Changing a minibinder against a Streptomyces DUF2188 protein

The binder covered a patch on the target, a DUF2188 domain-containing protein from Streptomyces, where a helix lies beside strands and their connecting loops. Valines and isoleucines line the middle, with histidines and charged residues around them.

Target sequence: MDADHRVITIDRHEWALKSPAHHTEVEKTVAVAVEARATQAAHGKRTGDIHITASDDEVIVSFEAERPKNPKRGNTVAGQETTDA

Starting binder: SEEAAKIIEKQLKKLDEMMNSDNPTSEAIIEAVKEFMEQLQPYKDKFPNYFSIFESIIEIAINGNAKSFSVRQILTLLMGILGAMLRFLRRQQ

Structure prediction before any mutation:
Amino acid sequence: MDADHRVITIDRHEWALKSPAHHTEVEKTVAVAVEARATQAAHGKRTGDIHITASDDEVIVSFEAERPKNPKRGNTVAGQETTDA
Amino acid sequence: SEEAAKIIEKQLKKLDEMMNSDNPTSEAIIEAVKEFMEQLQPYKDKFPNYFSIFESIIEIAINGNAKSFSVRQILTLLMGILGAMLRFLRRQQ
Repeated sequence: MDADHRVITIDRHEWALKSPAHHTEVEKTVAVAVEARATQAAHGKRTGDIHITASDDEVIVSFEAERPKNPKRGNTVAGQETTDA
Repeated sequence: SEEAAKIIEKQLKKLDEMMNSDNPTSEAIIEAVKEFMEQLQPYKDKFPNYFSIFESIIEIAINGNAKSFSVRQILTLLMGILGAMLRFLRRQQ
């Protein structure tokens, strides 16, 4: 019995703000990230939690989205090529 | 809900007072975050994305004080996050 080989593609979505950031910019950025994560999940991607990290110069809001392994055959347009490139 | 919005508005006012105080500390921020996470717990299902963000803020408050990241910058992050939560609630009405 052979093990299944998988290639998992993960998109990391990041929004970076220069420090110091005004609270209204943080508000907008968090709102955008929350909506983007919900959209990724609605498209069938497995999403990670939203995190905020800070470095010396930046505040970063981020999440990861894992692409579905075998997307439904919704796109059967002739000549469709692989999208893994 | 109006109850969650009132909790958030009250906490925004408290954070603004900390921002304007002479000596805000990371310990005060951590306590405030834990307190309003407890107050918001009954509404957790409405805010599934935000509790992980609050946990991130606690981690920043612990680590950022030991680095160049100031306590006032952490307050700015918190005010932004709570503002986003209000925006979310207000869209549902």

The binder's third helix ran along target I50 to I52, and its fourth lay against the target helix from H23 onward. All structures and outcomes here were computed by a prediction model, and real binding may differ. Each step changed the parent, meaning the best design so far, and was compared with it. Changes always refer to binder residues.

1. Flag on I60Q and I74L: a large predicted affinity gain. On the third helix, I60 had rested against target I52, whereas Q60 hydrogen-bonded to that residue's backbone, which may suit an exposed strand edge. Position 74 had no steady target contact in either form, though binder L77 now reached target I52. The changes were not tested separately, and both were carried forward.

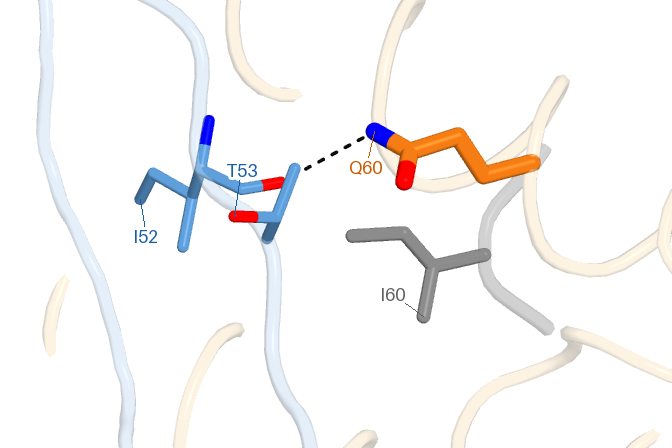
I60Q near target I52 and T53, with the old binder laid onto the new pose; close-ups show the old side chain gray, the new orange and target residues blue. Here and below, any dashes link polar atoms that lie close in one sampled model; only those that persist from model to model count as bonds in the text.

2. Incorporating Y50F and A84E was predicted to reduce affinity sharply. Binder Y50 had lain against target V30 and V34, and A84, on the fourth helix, against target E27 and V30. The variant could not be placed reliably. Glutamate beside E27 could bring crowding and charge repulsion, although losing the tyrosine hydroxyl may also have mattered. The parent stayed.

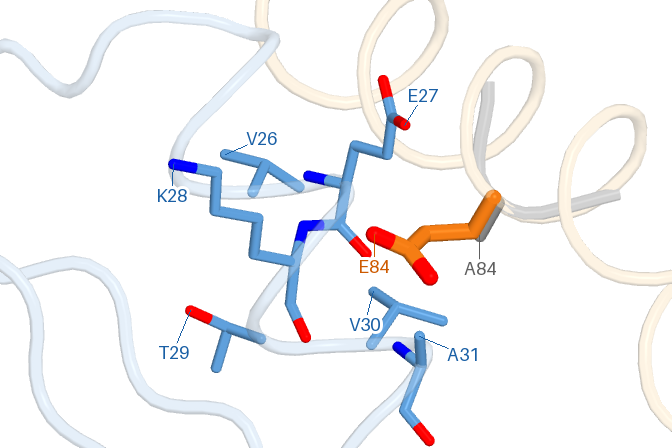
A84E on the parent's pose, near target E27, V30 and A31.

3. Annotation for Q73E and A84W: strongly affinity-reducing in the model. Binder Q73 had hydrogen-bonded to the backbone of target S55, and glutamate lacks its amide donor. Tryptophan probably needed far more room than alanine had against the target helix. No dependable complex emerged, and neither change was kept.

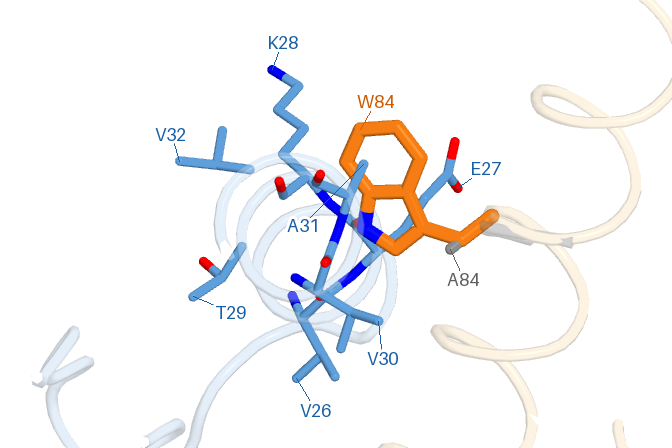
A84W on the parent's pose, near target E27, V30 and A31.

4. The pair M79L and A84H drew a flag for a large predicted affinity loss. Binder M79 had leaned on target H23, and leucine preserved its nonpolar character. Histidine's ring at 84 therefore seemed the likelier problem, though the model gave no trustworthy arrangement to inspect. Both were dropped.

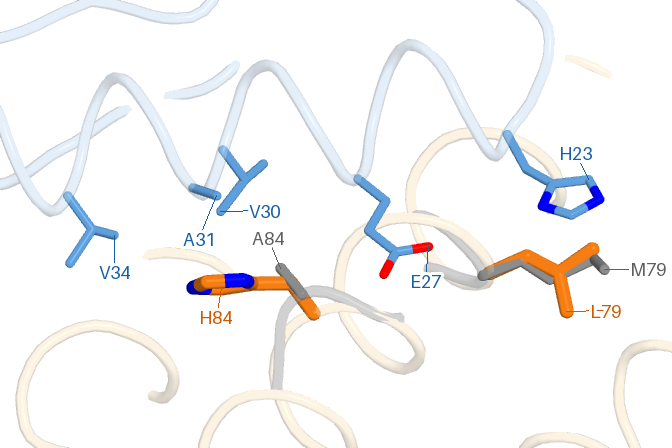
A84H and M79L with target H23, E27 and V30.

5. Introducing I57M and A84V was expected to weaken binding greatly. Binder I57 had only grazed target I52. The binding mode became uncertain, and the parent stood. Every replacement for A84 had come with another change, but their shared outcome suggested a space too tight even for valine.

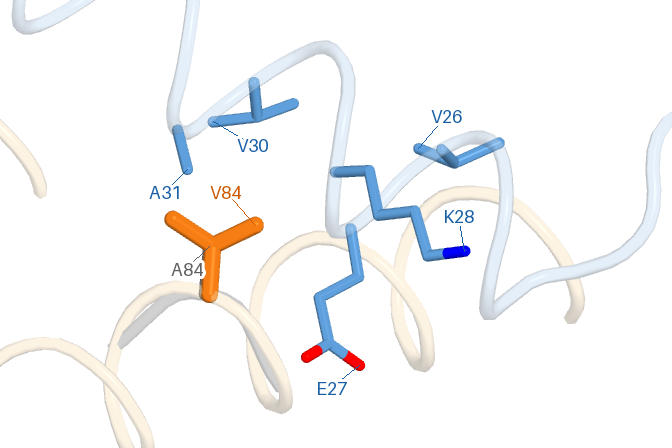
A84V on the parent's pose, near target E27, V30 and A31.

6. For F69M and G80D, the annotation was a steep fall in predicted affinity. Binder F69, in a loop, had covered target T53 and A54, while G80 had faint contact with target H23, V26 and E27. Glycine lets helices approach closely, so aspartate may have wedged them apart while repelling E27. The variant lacked a credible placement and was discarded.

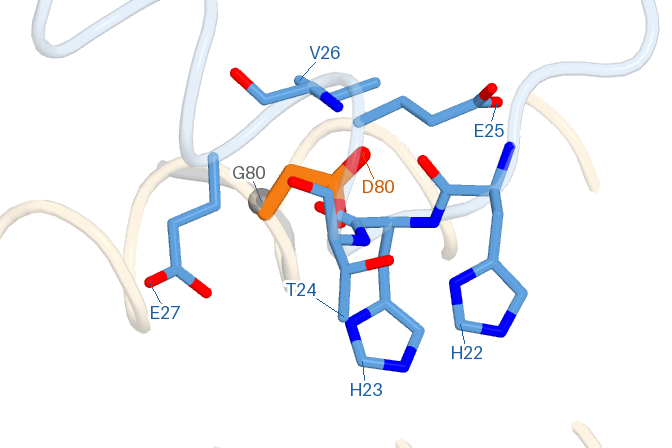
G80D on the parent's pose, near target H23, V26 and E27.

7. Flag on L77R and G83E: a major affinity loss in the prediction. Binder L77 had nestled among target V26, I52 and V59, a nonpolar site poorly suited to burying arginine. G83 had skimmed target E27, which a glutamate might repel. Either could explain why the model found no convincing complex, and neither was retained.

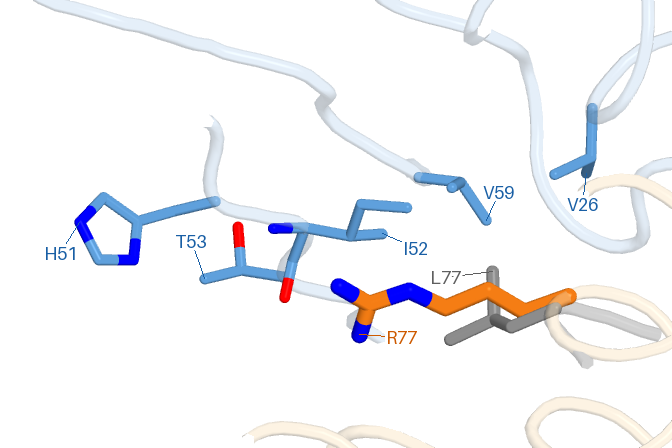
L77R on the parent's pose, near target V26, I52 and V59.

8. Incorporating N49D and G80R lowered the computed affinity drastically. Binder N49, on the third helix, had hydrogen-bonded to target R37, a reasonable partner for aspartate too. Arginine at 80 complemented target E27 in charge, but its bulk probably outweighed that. With the binder's position unresolved, the parent remained.

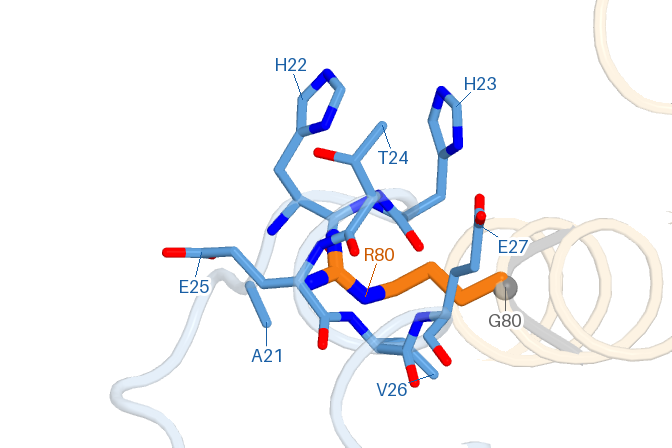
G80R on the parent's pose, near target H23, V26 and E27.

9. Annotation for Q73V and G80L: heavily affinity-reducing, as modelled. Valine could not form the side-chain hydrogen bond from binder Q73 to target S55. The variant had no reliable fit and was set aside. Acidic, basic and nonpolar residues at 80 had now fared alike, pointing to size, although none was tested alone.

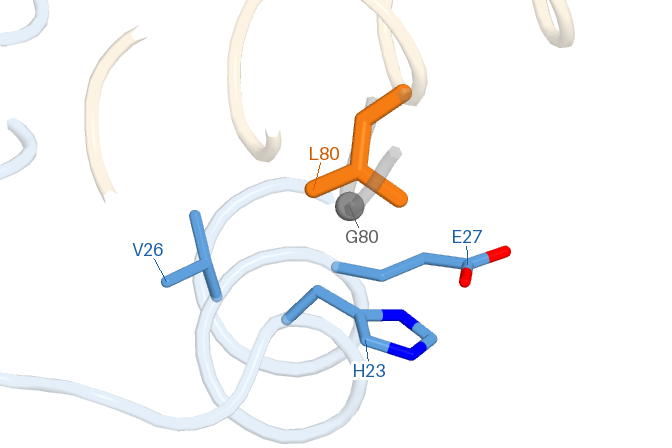
G80L with target H23, V26 and E27.

10. Together, I53E and T76I were flagged for a large drop in expected affinity. Binder I53 had sat against target I50 and I52, and T76 against target H23. A carboxylate between isoleucines would give up water with little compensation, which may explain the uncertain placement, though T76I could have contributed. The parent was unchanged.

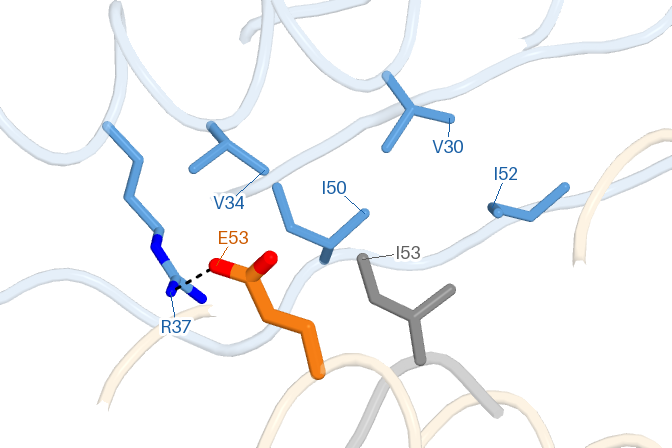
I53E with target V30, I50 and I52.

11. Making Q73Y and I81Y was predicted to cut affinity severely. Binder Q73 had reached the target loop at S55, and I81 had touched target I52. Either ring might have crowded the interface, but the model offered no firm structure to tell which. Neither went forward.

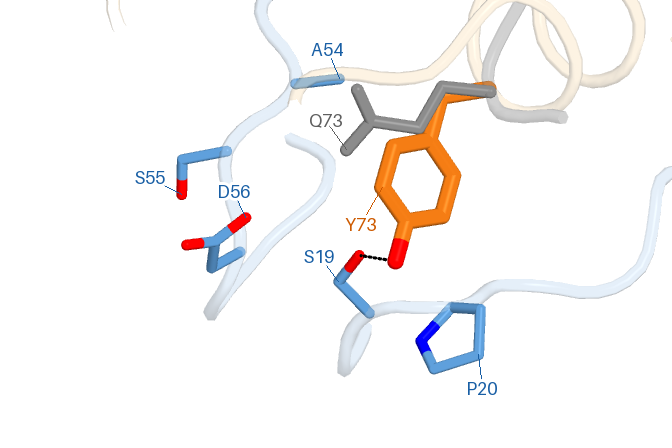
Q73Y with target P20, A54 and S55.

12. The annotation for N49D and I53L was strongly affinity-enhancing in the prediction. Binder D49 replaced the hydrogen bond to target R37 with a salt bridge and also met target V34 and I50. L53 kept isoleucine's contacts with target I50 and I52 and extended to V30 and H51. Binder S56 and Q60 gained contacts along the target strand, while I81 eased away from target I52. Charge pairing and a better nonpolar fit may both have helped, and G80R now looked the likelier cause in step 8. This became the parent.

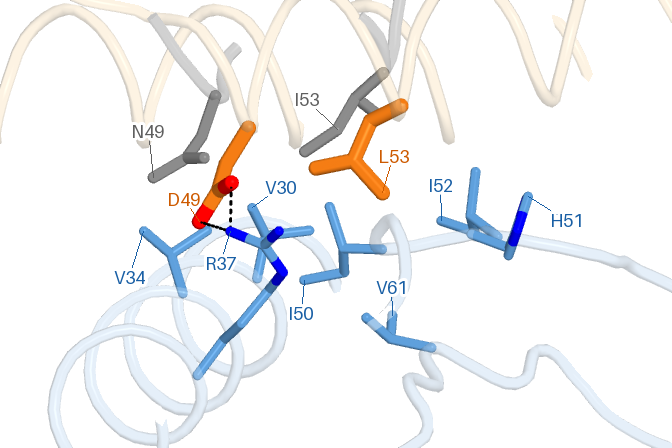
I53L and N49D with target V30, R37, I50 and I52.

13. Flag on Q60H and T76Q: little or no change in predicted affinity. Binder Q60, by now hydrogen-bonded to the backbone of target A54, lost that bond as histidine but still touched A54. Q76 kept threonine's contacts with target H22 and H23 and added a bond to the H23 backbone, while binder Q73 engaged target P20 and A21. Gains and losses may have cancelled, and the parent was retained.

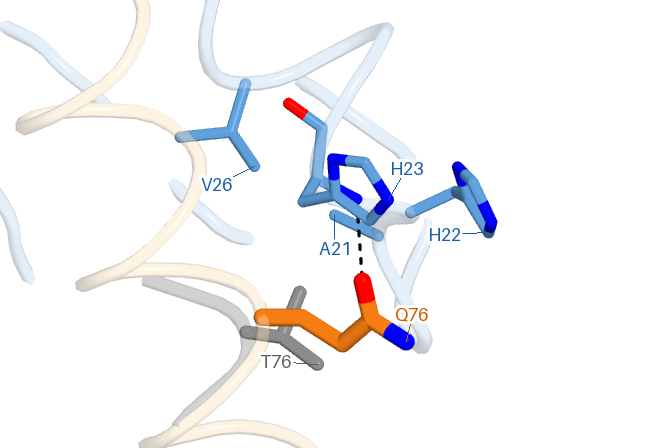
T76Q with target A21, H22 and H23.

14. Incorporating L77W and I81L was expected to reduce affinity greatly. Binder L77 had contacted target V26 and V59, while I81 only brushed target V26, V30 and I52. Tryptophan was probably too large for the recess, though I81L was not isolated. The complex could not be modelled with confidence, so both were dropped.

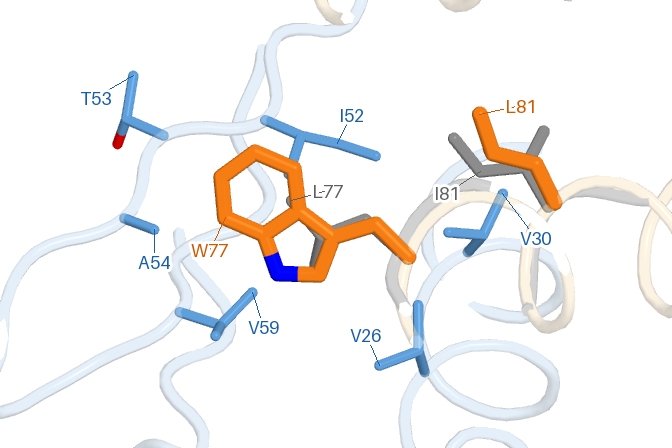
L77W and I81L with target V26, V30, I52 and V59.

15. Annotation for L77I and M79I: affinity-enhancing, according to the model. Binder I77 kept target V59 and traded V26 for I52, and I79 stayed against target H23. Elsewhere, binder S68 formed a backbone-to-backbone hydrogen bond with target D56, I57 met target T53, and A84 met target E27. The branched side chains may have seated the binder more snugly, and both entered the parent.

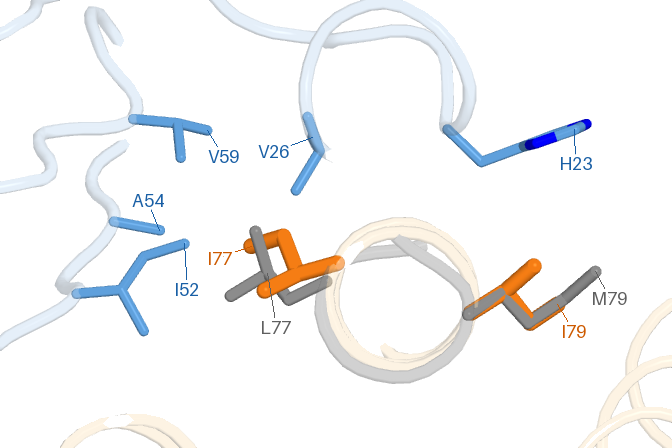
L77I and M79I with target H23, V26, I52 and V59.

16. The flag on E31D and I77V indicated roughly unchanged predicted affinity. Binder position 31, on the second helix, had no lasting target contact with either residue. V77 preserved the contacts with target I52 and V59, suggesting that a slightly smaller branched residue sufficed. The parent kept E31 and I77.

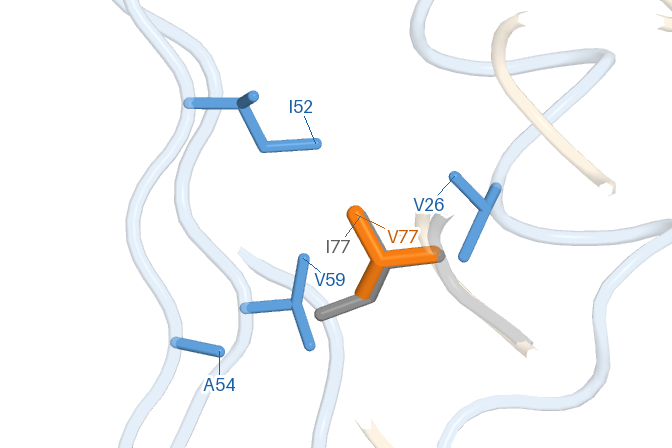
I77V with target V26, I52 and V59.

17. Introducing A4G and F88A left the computed affinity about level. Neither binder position, on the first and fourth helices respectively, engaged the target steadily before or after. Binder S52 lost contact with target I50, and I57 with target I52 and T53, apparently at little cost. The changes were not adopted.

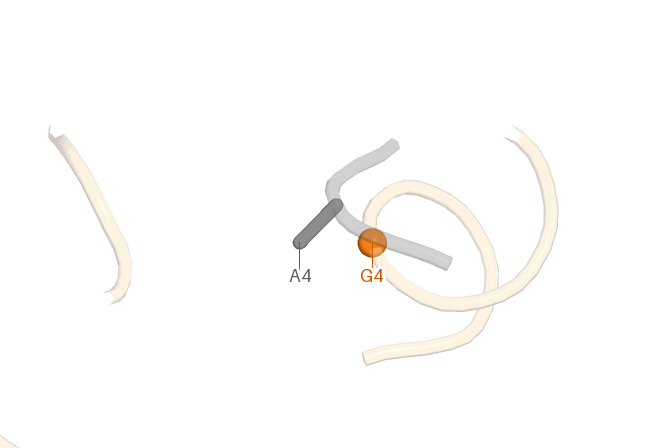
A4G, with no target residue close enough to be drawn.

18. Annotation for S56D and I77V: predicted to be affinity-reducing. Like serine, binder D56 touched target H51 and bonded to the I52 backbone, and it added a hydrogen bond to H51. V77 reached target V26 as well as I52 and V59. Binder S52 and Q60 gained bonds to the target backbone, but nonpolar contacts of binder D49, S52 and I57 were lost. Since I77V had been tolerated in step 16, S56D was the likelier cause, perhaps through partly burying a charge; the contacts alone did not settle it. The parent stayed.

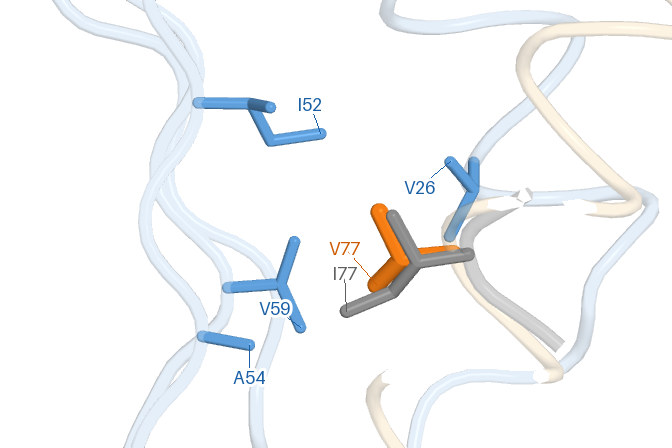
I77V beside target V26, I52, A54 and V59.

The best design came from step 15 and carried N49D, I53L, I60Q, I74L, L77I and M79I. It had a confidently modelled interface and was predicted to bind far better than the start.

Final binder: SEEAAKIIEKQLKKLDEMMNSDNPTSEAIIEAVKEFMEQLQPYKDKFPDYFSLFESIIEQAINGNAKSFSVRQLLTILIGILGAMLRFLRRQQ

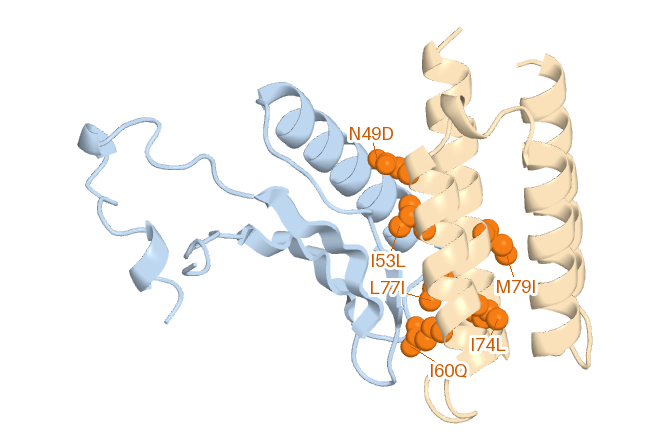
The final complex, with the target pale blue, the binder pale orange and side chains that differ from the start as orange spheres.

Against this target, the predictions favored a nonpolar center of moderate bulk: leucine at binder 53 against target V30, I50 and I52, and isoleucine or valine at binder 77 against target I52 and V59. Binder Y50 covered target V30 and V34, and I79 met target H23. Around that center, they favored binder D49 paired with target R37, binder R87 with target E27, and neutral polar residues at binder 56, 60 and 73 bonding to the target backbone.

They also favored keeping binder G80 and A84 small where the helices met. Although these lessons came from paired changes, the predictions argued against larger residues at those positions, charge at binder 53, 56 or 77, and big aromatic rings at 77.